The target is the DMP19 C-terminal domain-containing protein of Deinococcus, from the DNA mimic family.

Target sequence: MTDPTPEPSPIRDLSGPPLARLARQALRTWAAGEPQSGLLARLPDPERLAVMAWWMDGQVKNGSFVQWHVNGLSTHAPELAAYDAGKGPHADQVAELLRAVHAQLQAPAGPDVAALHALSRQYFDVSDLAVDELSAALAR

Starting nanobody, numbered sequentially like the target: EVQLVESGGGLVQAGGSLGLSCSASGLTLSNLGVGWYRQAPGKQREFVARILTSGSTYYADTVKGRFTISRDNAKNTVYLQMNSLKPEDTAVYYCSSFDPGDGKYWGQGTLVTVSS

In silico complex, binder last:
Amino acid sequence: MTDPTPEPSPIRDLSGPPLARLARQALRTWAAGEPQSGLLARLPDPERLAVMAWWMDGQVKNGSFVQWHVNGLSTHAPELAAYDAGKGPHADQVAELLRAVHAQLQAPAGPDVAALHALSRQYFDVSDLAVDELSAALAR
Amino acid sequence: EVQLVESGGGLVQAGGSLGLSCSASGLTLSNLGVGWYRQAPGKQREFVARILTSGSTYYADTVKGRFTISRDNAKNTVYLQMNSLKPEDTAVYYCSSFDPGDGKYWGQGTLVTVSS
Repeated sequence: MTDPTPEPSPIRDLSGPPLARLARQALRTWAAGEPQSGLLARLPDPERLAVMAWWMDGQVKNGSFVQWHVNGLSTHAPELAAYDAGKGPHADQVAELLRAVHAQLQAPAGPDVAALHALSRQYFDVSDLAVDELSAALAR
Repeated sequence: EVQLVESGGGLVQAGGSLGLSCSASGLTLSNLGVGWYRQAPGKQREFVARILTSGSTYYADTVKGRFTISRDNAKNTVYLQMNSLKPEDTAVYYCSSFDPGDGKYWGQGTLVTVSS
């Protein structure tokens, strides 16, 4: 199928990285009318965290951390930061970004939108490699 | 039956320019963020540029000021204009989009070679 290039590449994997596949499989069990909180409450941790990471990646890549926040998903920032921490150098950067996003969301005056856009810019540099690192961790 | 198709890759001299296109079928790109990435032989995949649904654009530091991402909603196409090309820009370039209701999509890539 592929050239004998020594490193697997997510770009050559048309089914997507293991994290994305796990999230998509879990999302196929989501019932019509079921709220997000209900789905997340019944999923085992590997599936639940994969879904949360998958949703964040999509929201940020479509509308930055601002969209992720407006759609009510940013409450997961501390847990996703903990999930990413220690999984690899790019996942560690995502963990730091998520802690910074969380700090912005806790500000009494509300988040600084320009700061959220700047954090999103940094996220785009590392996010796909971080997904690869999270995916490698699932294989352990 | 979603497809993303990159085109416009080729051989170009250093200092030259090249325009890439990413055309979609089965997706409406005006509703989605679209990213360009590149991968040189033996290197990790690298973010190049992204345009969000709002029209806001973001660039990797290595290409800022030289590359421009844009969107033509009537043609359902996203472009990457690459100016002042350097041999370090040699890579396979991929476009990608993420439909939150469906999944993440990648094109097959288009090769850009910048000769010194």

All structures and binding effects here come from computational prediction, not from laboratory measurement.

## Step 1: Y58H/G103L

The binder's Y58, in CDR2, hydrogen-bonds to target H117 and rests against R121 and F124. Its G103, in CDR3, grazes target W54. What is the net effect of Y58H/G103L on binding?

Prediction: A large net loss. The variant cannot be placed reliably on the target. Histidine may cover too little surface, or leucine may crowd the loop. The starting design remains the template.

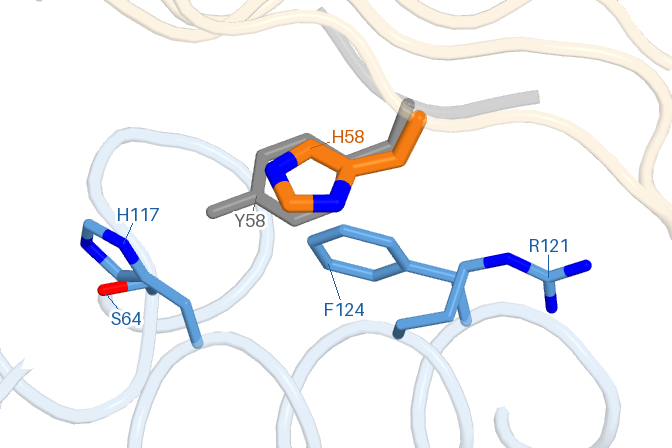
Y58H beside target H117, R121 and F124, with the old side chain gray, the new one orange and target residues blue. Throughout, dashed lines are the polar contacts of just the one model drawn; the discussion ignores those that don't recur across predictions.

## Step 2: L32I/T53S

L32 in the binder's CDR1 only brushes target N62, while T53 in CDR2 lies against N62 and hydrogen-bonds to its backbone. Would L32I/T53S hurt how this binder sticks?

Prediction: Yes, it should hurt. S53 keeps the hydrogen bonds but loses the packing, and I32 remains marginal. Binder F98 also loses its contact with target D57 and its backbone bond to N62. The missing threonine methyl may loosen the fit, though I32 could contribute. The template stays.

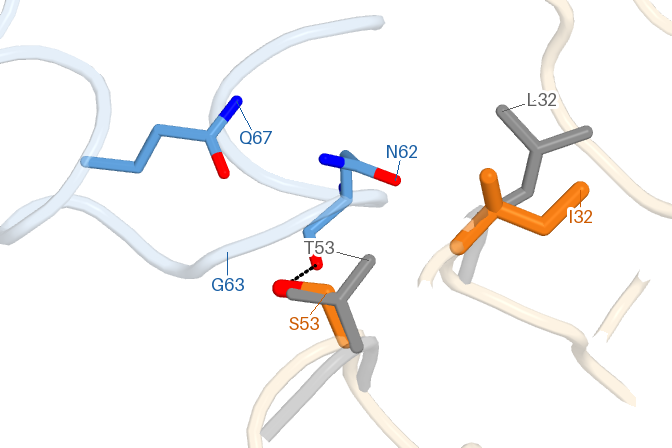
T53S and L32I near target N62, G63 and Q67.

## Step 3: G33F/T53S

The binder's G33, in CDR1, makes a backbone hydrogen bond to target N62, the residue T53 also holds. Suppose G33F/T53S were present. Would this become a poorer binder?

Prediction: Yes, a far poorer one, with no dependable binding arrangement. This is a bigger drop than when T53S came with L32I, suggesting that a ring has no room where glycine approaches N62. We keep the template.

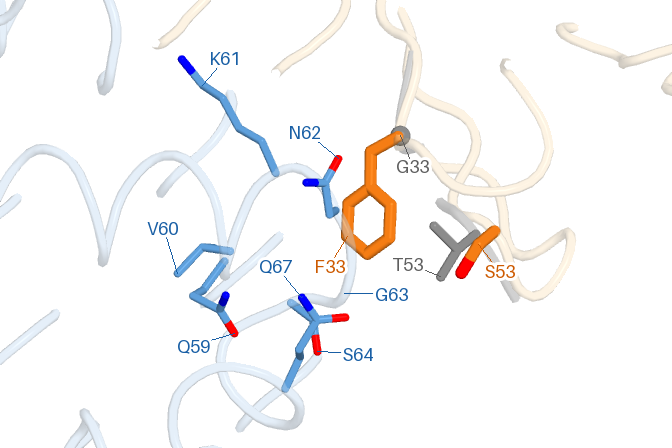
G33F and T53S, laid onto the template's pose, near target K61, N62 and G63.

## Step 4: Y58N/F98Y

Binder Y58 covers target H117, R121 and F124. F98, in CDR3, sits against target W54, D57 and G58, with a backbone bond to N62. Which direction does binding move with Y58N/F98Y?

Prediction: Sharply downward, and the complex becomes uncertain. Asparagine removes an aromatic face, while tyrosine adds a hydroxyl that may be hard to bury. Either could be responsible, and neither is kept.

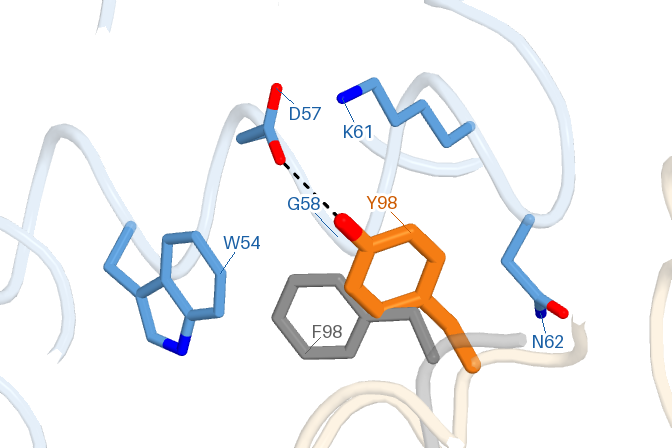
F98Y among target W54, D57, G58 and N62.

## Step 5: R50K/T53V

The binder's R50, in CDR2, hydrogen-bonds to the backbone of target K61, despite their like charges, and touches K61 and F124. T53 grips target N62. True or false: R50K/T53V binds less tightly than the template.

Prediction: True, much less tightly. No convincing complex emerges. Lysine offers fewer hydrogen-bond donors and valine lacks the hydroxyl, but we cannot tell whether either difference is the cause. The template is unchanged.

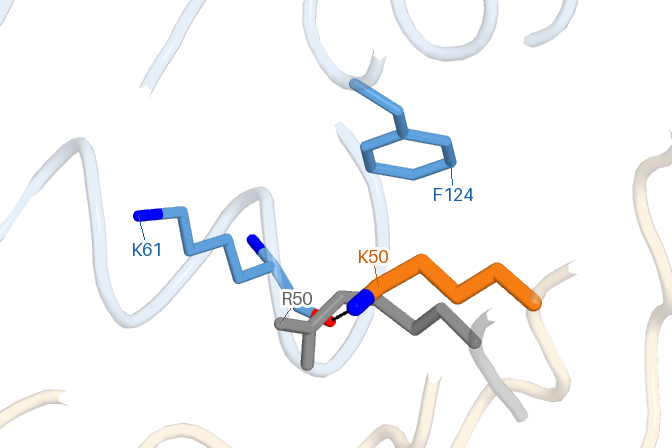
R50K beside target K61 and F124.

## Step 6: Y58F/P100I

Binder Y58 hydrogen-bonds to target H117, while P100 in CDR3 hardly reaches target N62. What is the net effect of Y58F/P100I?

Prediction: A net gain. F58 gives up the hydrogen bond but lies against H117, R121 and F124, and I100 meets target G58 and Q59. Target D128 trades a hydrogen bond from binder Y37 for a salt bridge with binder R45. The hydroxyl at 58 looks dispensable, and isoleucine probably adds useful nonpolar surface. This variant becomes the template.

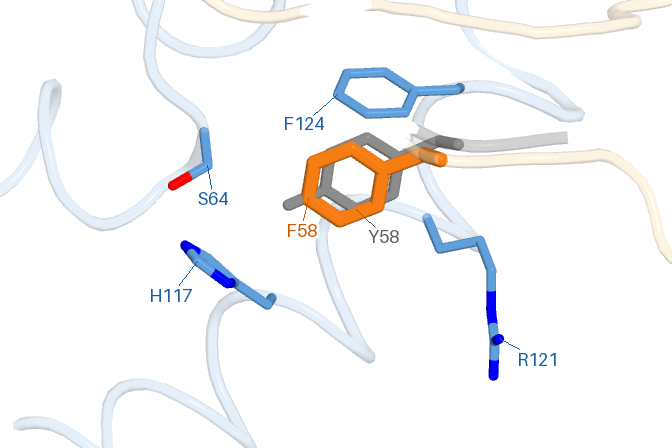
Y58F against target H117, R121 and F124.

## Step 7: F58S/Y105W

The binder's F58 now covers target H117, R121 and F124, and Y105 in CDR3 skims target L14. Would F58S/Y105W hurt binding?

Prediction: Yes, badly, leaving no trustworthy pose. Serine is probably too small to cover that patch, although the bulkier tryptophan may share the blame. Both mutations are dropped.

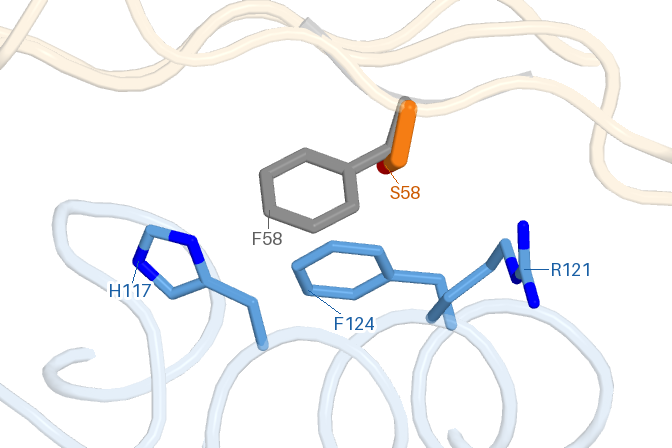
F58S, laid onto the template's pose, near target H117, R121 and F124.

## Step 8: S56A/F98M

S56 in the binder's CDR2 has only a glancing contact with target H117. F98 occupies the surface formed by target W54, D57 and G58. Suppose S56A/F98M were present. Would this be a poorer binder?

Prediction: No, a better one. The pose shifts, yet M98 retains the same neighbors and the backbone bond to target N62, and A56 stays peripheral. The contacts do not explain the gain, though flexible methionine may settle more easily than a rigid ring. Both mutations join the template.

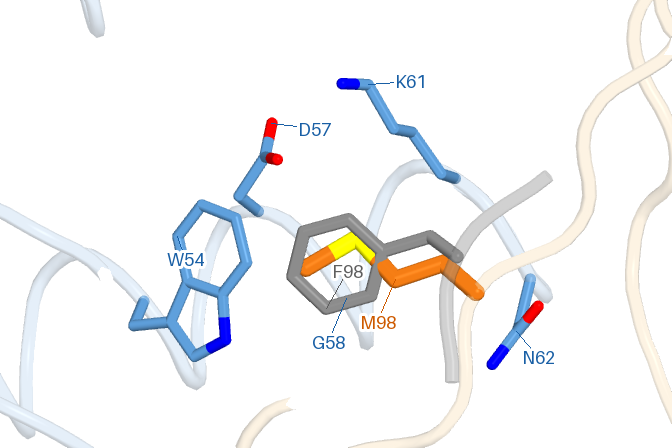
F98M among target W54, D57, G58 and N62.

## Step 9: G101F/D102E

In the binder's CDR3, G101 makes no lasting contact, and D102 just brushes target R24. Which direction does binding move with G101F/D102E?

Prediction: Upward. The pose shifts again, and F101 lands on target L27 and W30, while E102 still only grazes R24. Binder I100 gains target L27 and leaves Q59, and M98 loses its backbone bond to N62. Burying a new hydrophobic patch is the likeliest benefit, though the two mutations are not separated. This is our new template.

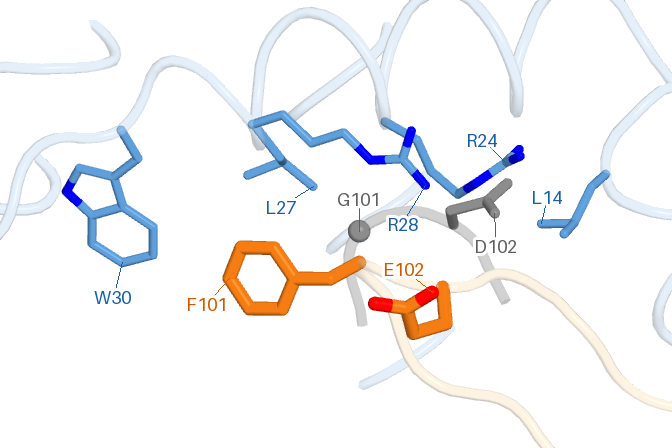
G101F and D102E near target R24, L27 and W30, with the old binder laid onto the new pose.

## Step 10: L32G/F101M

Binder L32 lies at the fringe of target N62, and F101 leans on target L27 and W30. True or false: L32G/F101M binds less tightly than the template.

Prediction: True, and by a wide margin. M101 reaches L27 but not W30, and G32 remains at the fringe. Binder I100 also loses L27, and T53 stops packing against N62. A ring may be needed to span the patch, and glycine may slacken CDR1. The template stands.

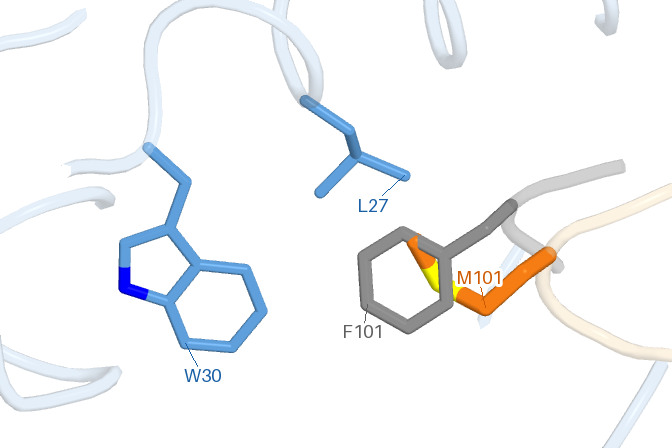
F101M beside target L27 and W30.

## Step 11: R50K/T53I

Binder R50 touches target K61 and F124 and bonds to the K61 backbone, while T53 holds target N62. What is the net effect of R50K/T53I?

Prediction: Essentially none. K50 reproduces arginine's contacts. I53 loses the side-chain hydrogen bond but keeps the packing and the bond between backbones. Binder M98 regains its bond to N62, while the framework contacts from Q44 to target L129 and from D61 to target R121 disappear.

So lysine and a nonpolar residue at 53 can be tolerated here. The contacts do not explain why the similar pair in step 5 fared so differently on an earlier template. The current one stays.

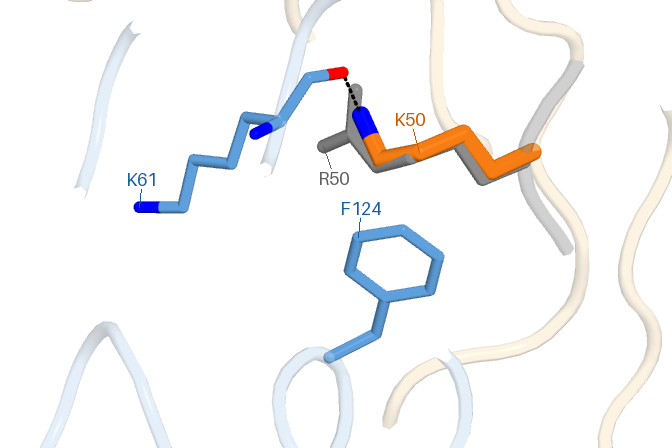
R50K next to target K61 and F124.

## Step 12: F58Y/K104D

Binder F58 rests on target H117, R121 and F124. K104, in CDR3, forms a salt bridge with target D128 but sits near the like-charged K61. Would F58Y/K104D hurt binding?

Prediction: No, likely no real effect. Y58 restores the hydrogen bond to H117, and D104 touches target W54 instead of its former partners. Losing the salt bridge may be offset by relieving repulsion, or by the restored bond. Neither mutation is carried forward.

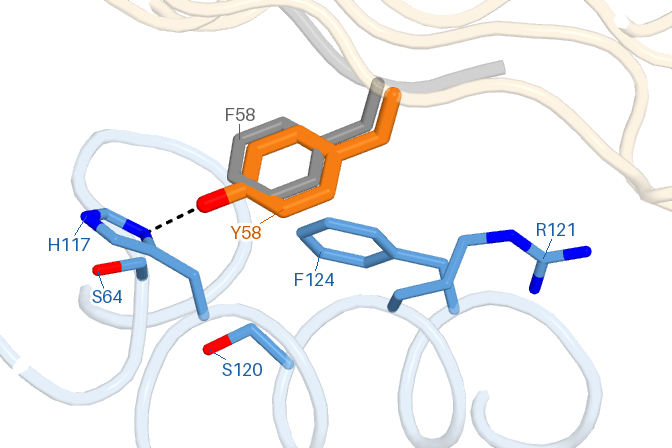
F58Y against target H117, R121 and F124.

## Step 13: R50K/F58M

The binder's R50 and F58 both touch target F124, with R50 also holding K61 and F58 covering H117 and R121. Suppose R50K/F58M were present. Would this be a poorer binder?

Prediction: Yes, far poorer, with no reliable placement. Because K50 was tolerated on this template in step 11, suspicion falls on methionine, which lacks a flat aromatic face. We retain the template.

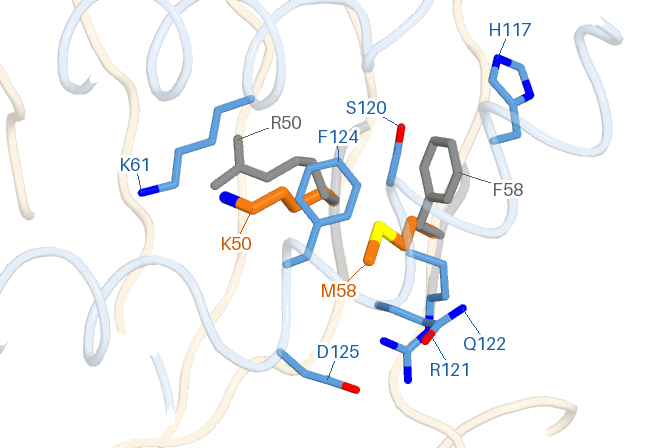
R50K and F58M, laid onto the template's pose, near target K61, H117, R121 and F124.

## Step 14: L52Y/G103L

L52 in the binder's CDR2 nestles against target N62, G63 and S64, while G103 lightly touches target R24 and W54. Which direction does binding move with L52Y/G103L?

Prediction: Steeply downward, and the binding mode is unresolved. Tyrosine may be too large for that close approach. G103L also featured in the loss at step 1, so either mutation could be responsible. The template holds.

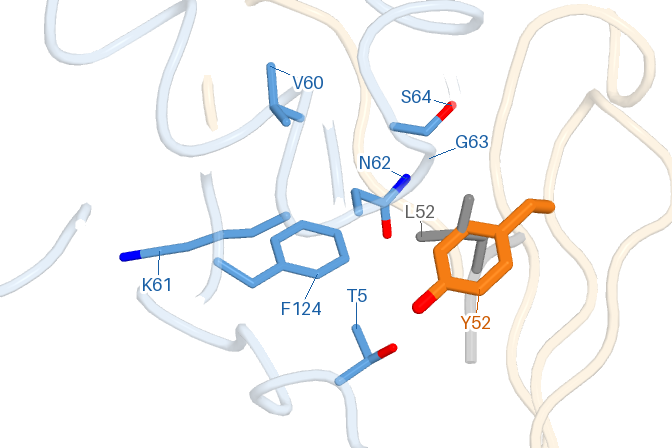
L52Y near target N62, G63 and S64.

## Step 15: L52Y/I100F

Binder L52 fits against target N62, G63 and S64. I100 now contacts target L27, W54 and W55, with a backbone bond to W54. True or false: L52Y/I100F binds less tightly than the template.

Prediction: True, far less tightly, with no credible docked structure. Both mutations put rings into spaces that aliphatic side chains already occupy, so crowding is plausible. Neither is adopted.

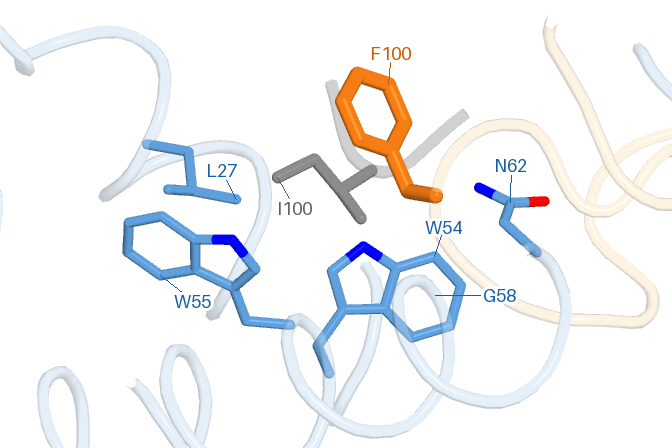
I100F, laid onto the template's pose, near target L27, W54 and W55.

## What the target wants

The best design comes from step 9 and carries S56A/Y58F/F98M/P100I/G101F/D102E. It is predicted to bind far better than the start, through a confidently modelled interface.

Final sequence: EVQLVESGGGLVQAGGSLGLSCSASGLTLSNLGVGWYRQAPGKQREFVARILTSGATFYADTVKGRFTISRDNAKNTVYLQMNSLKPEDTAVYYCSSMDIFEGKYWGQGTLVTVSS

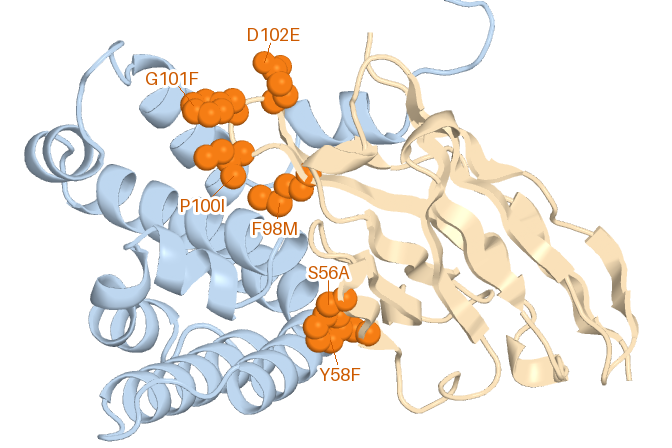
The final complex, with the target pale blue, the binder pale orange and the side chains that differ from the start as orange spheres.

The predictions favor a hydrophobic CDR3: methionine at 98 against target W54, D57 and G58, isoleucine at 100 against L27, W54 and W55, and phenylalanine at 101 across L27 and W30. They also favor phenylalanine or tyrosine at binder position 58, over target H117, R121 and F124. Every variant with another residue there is predicted to bind far worse.

Around target K61 to S64, the favored binder residues are glycine at 33, leucine at 52, a long basic side chain at 50, and threonine at 53, where isoleucine can also serve. The salt bridges from binder D61 to target R121 and from binder K104 to target D128 appear more negotiable.

The predictions argue against added bulk at binder positions 33, 52 and 103, a ring at 100, and trimming 53 to serine or 101 to methionine. Since every mutation came with a partner, these preferences remain inferences.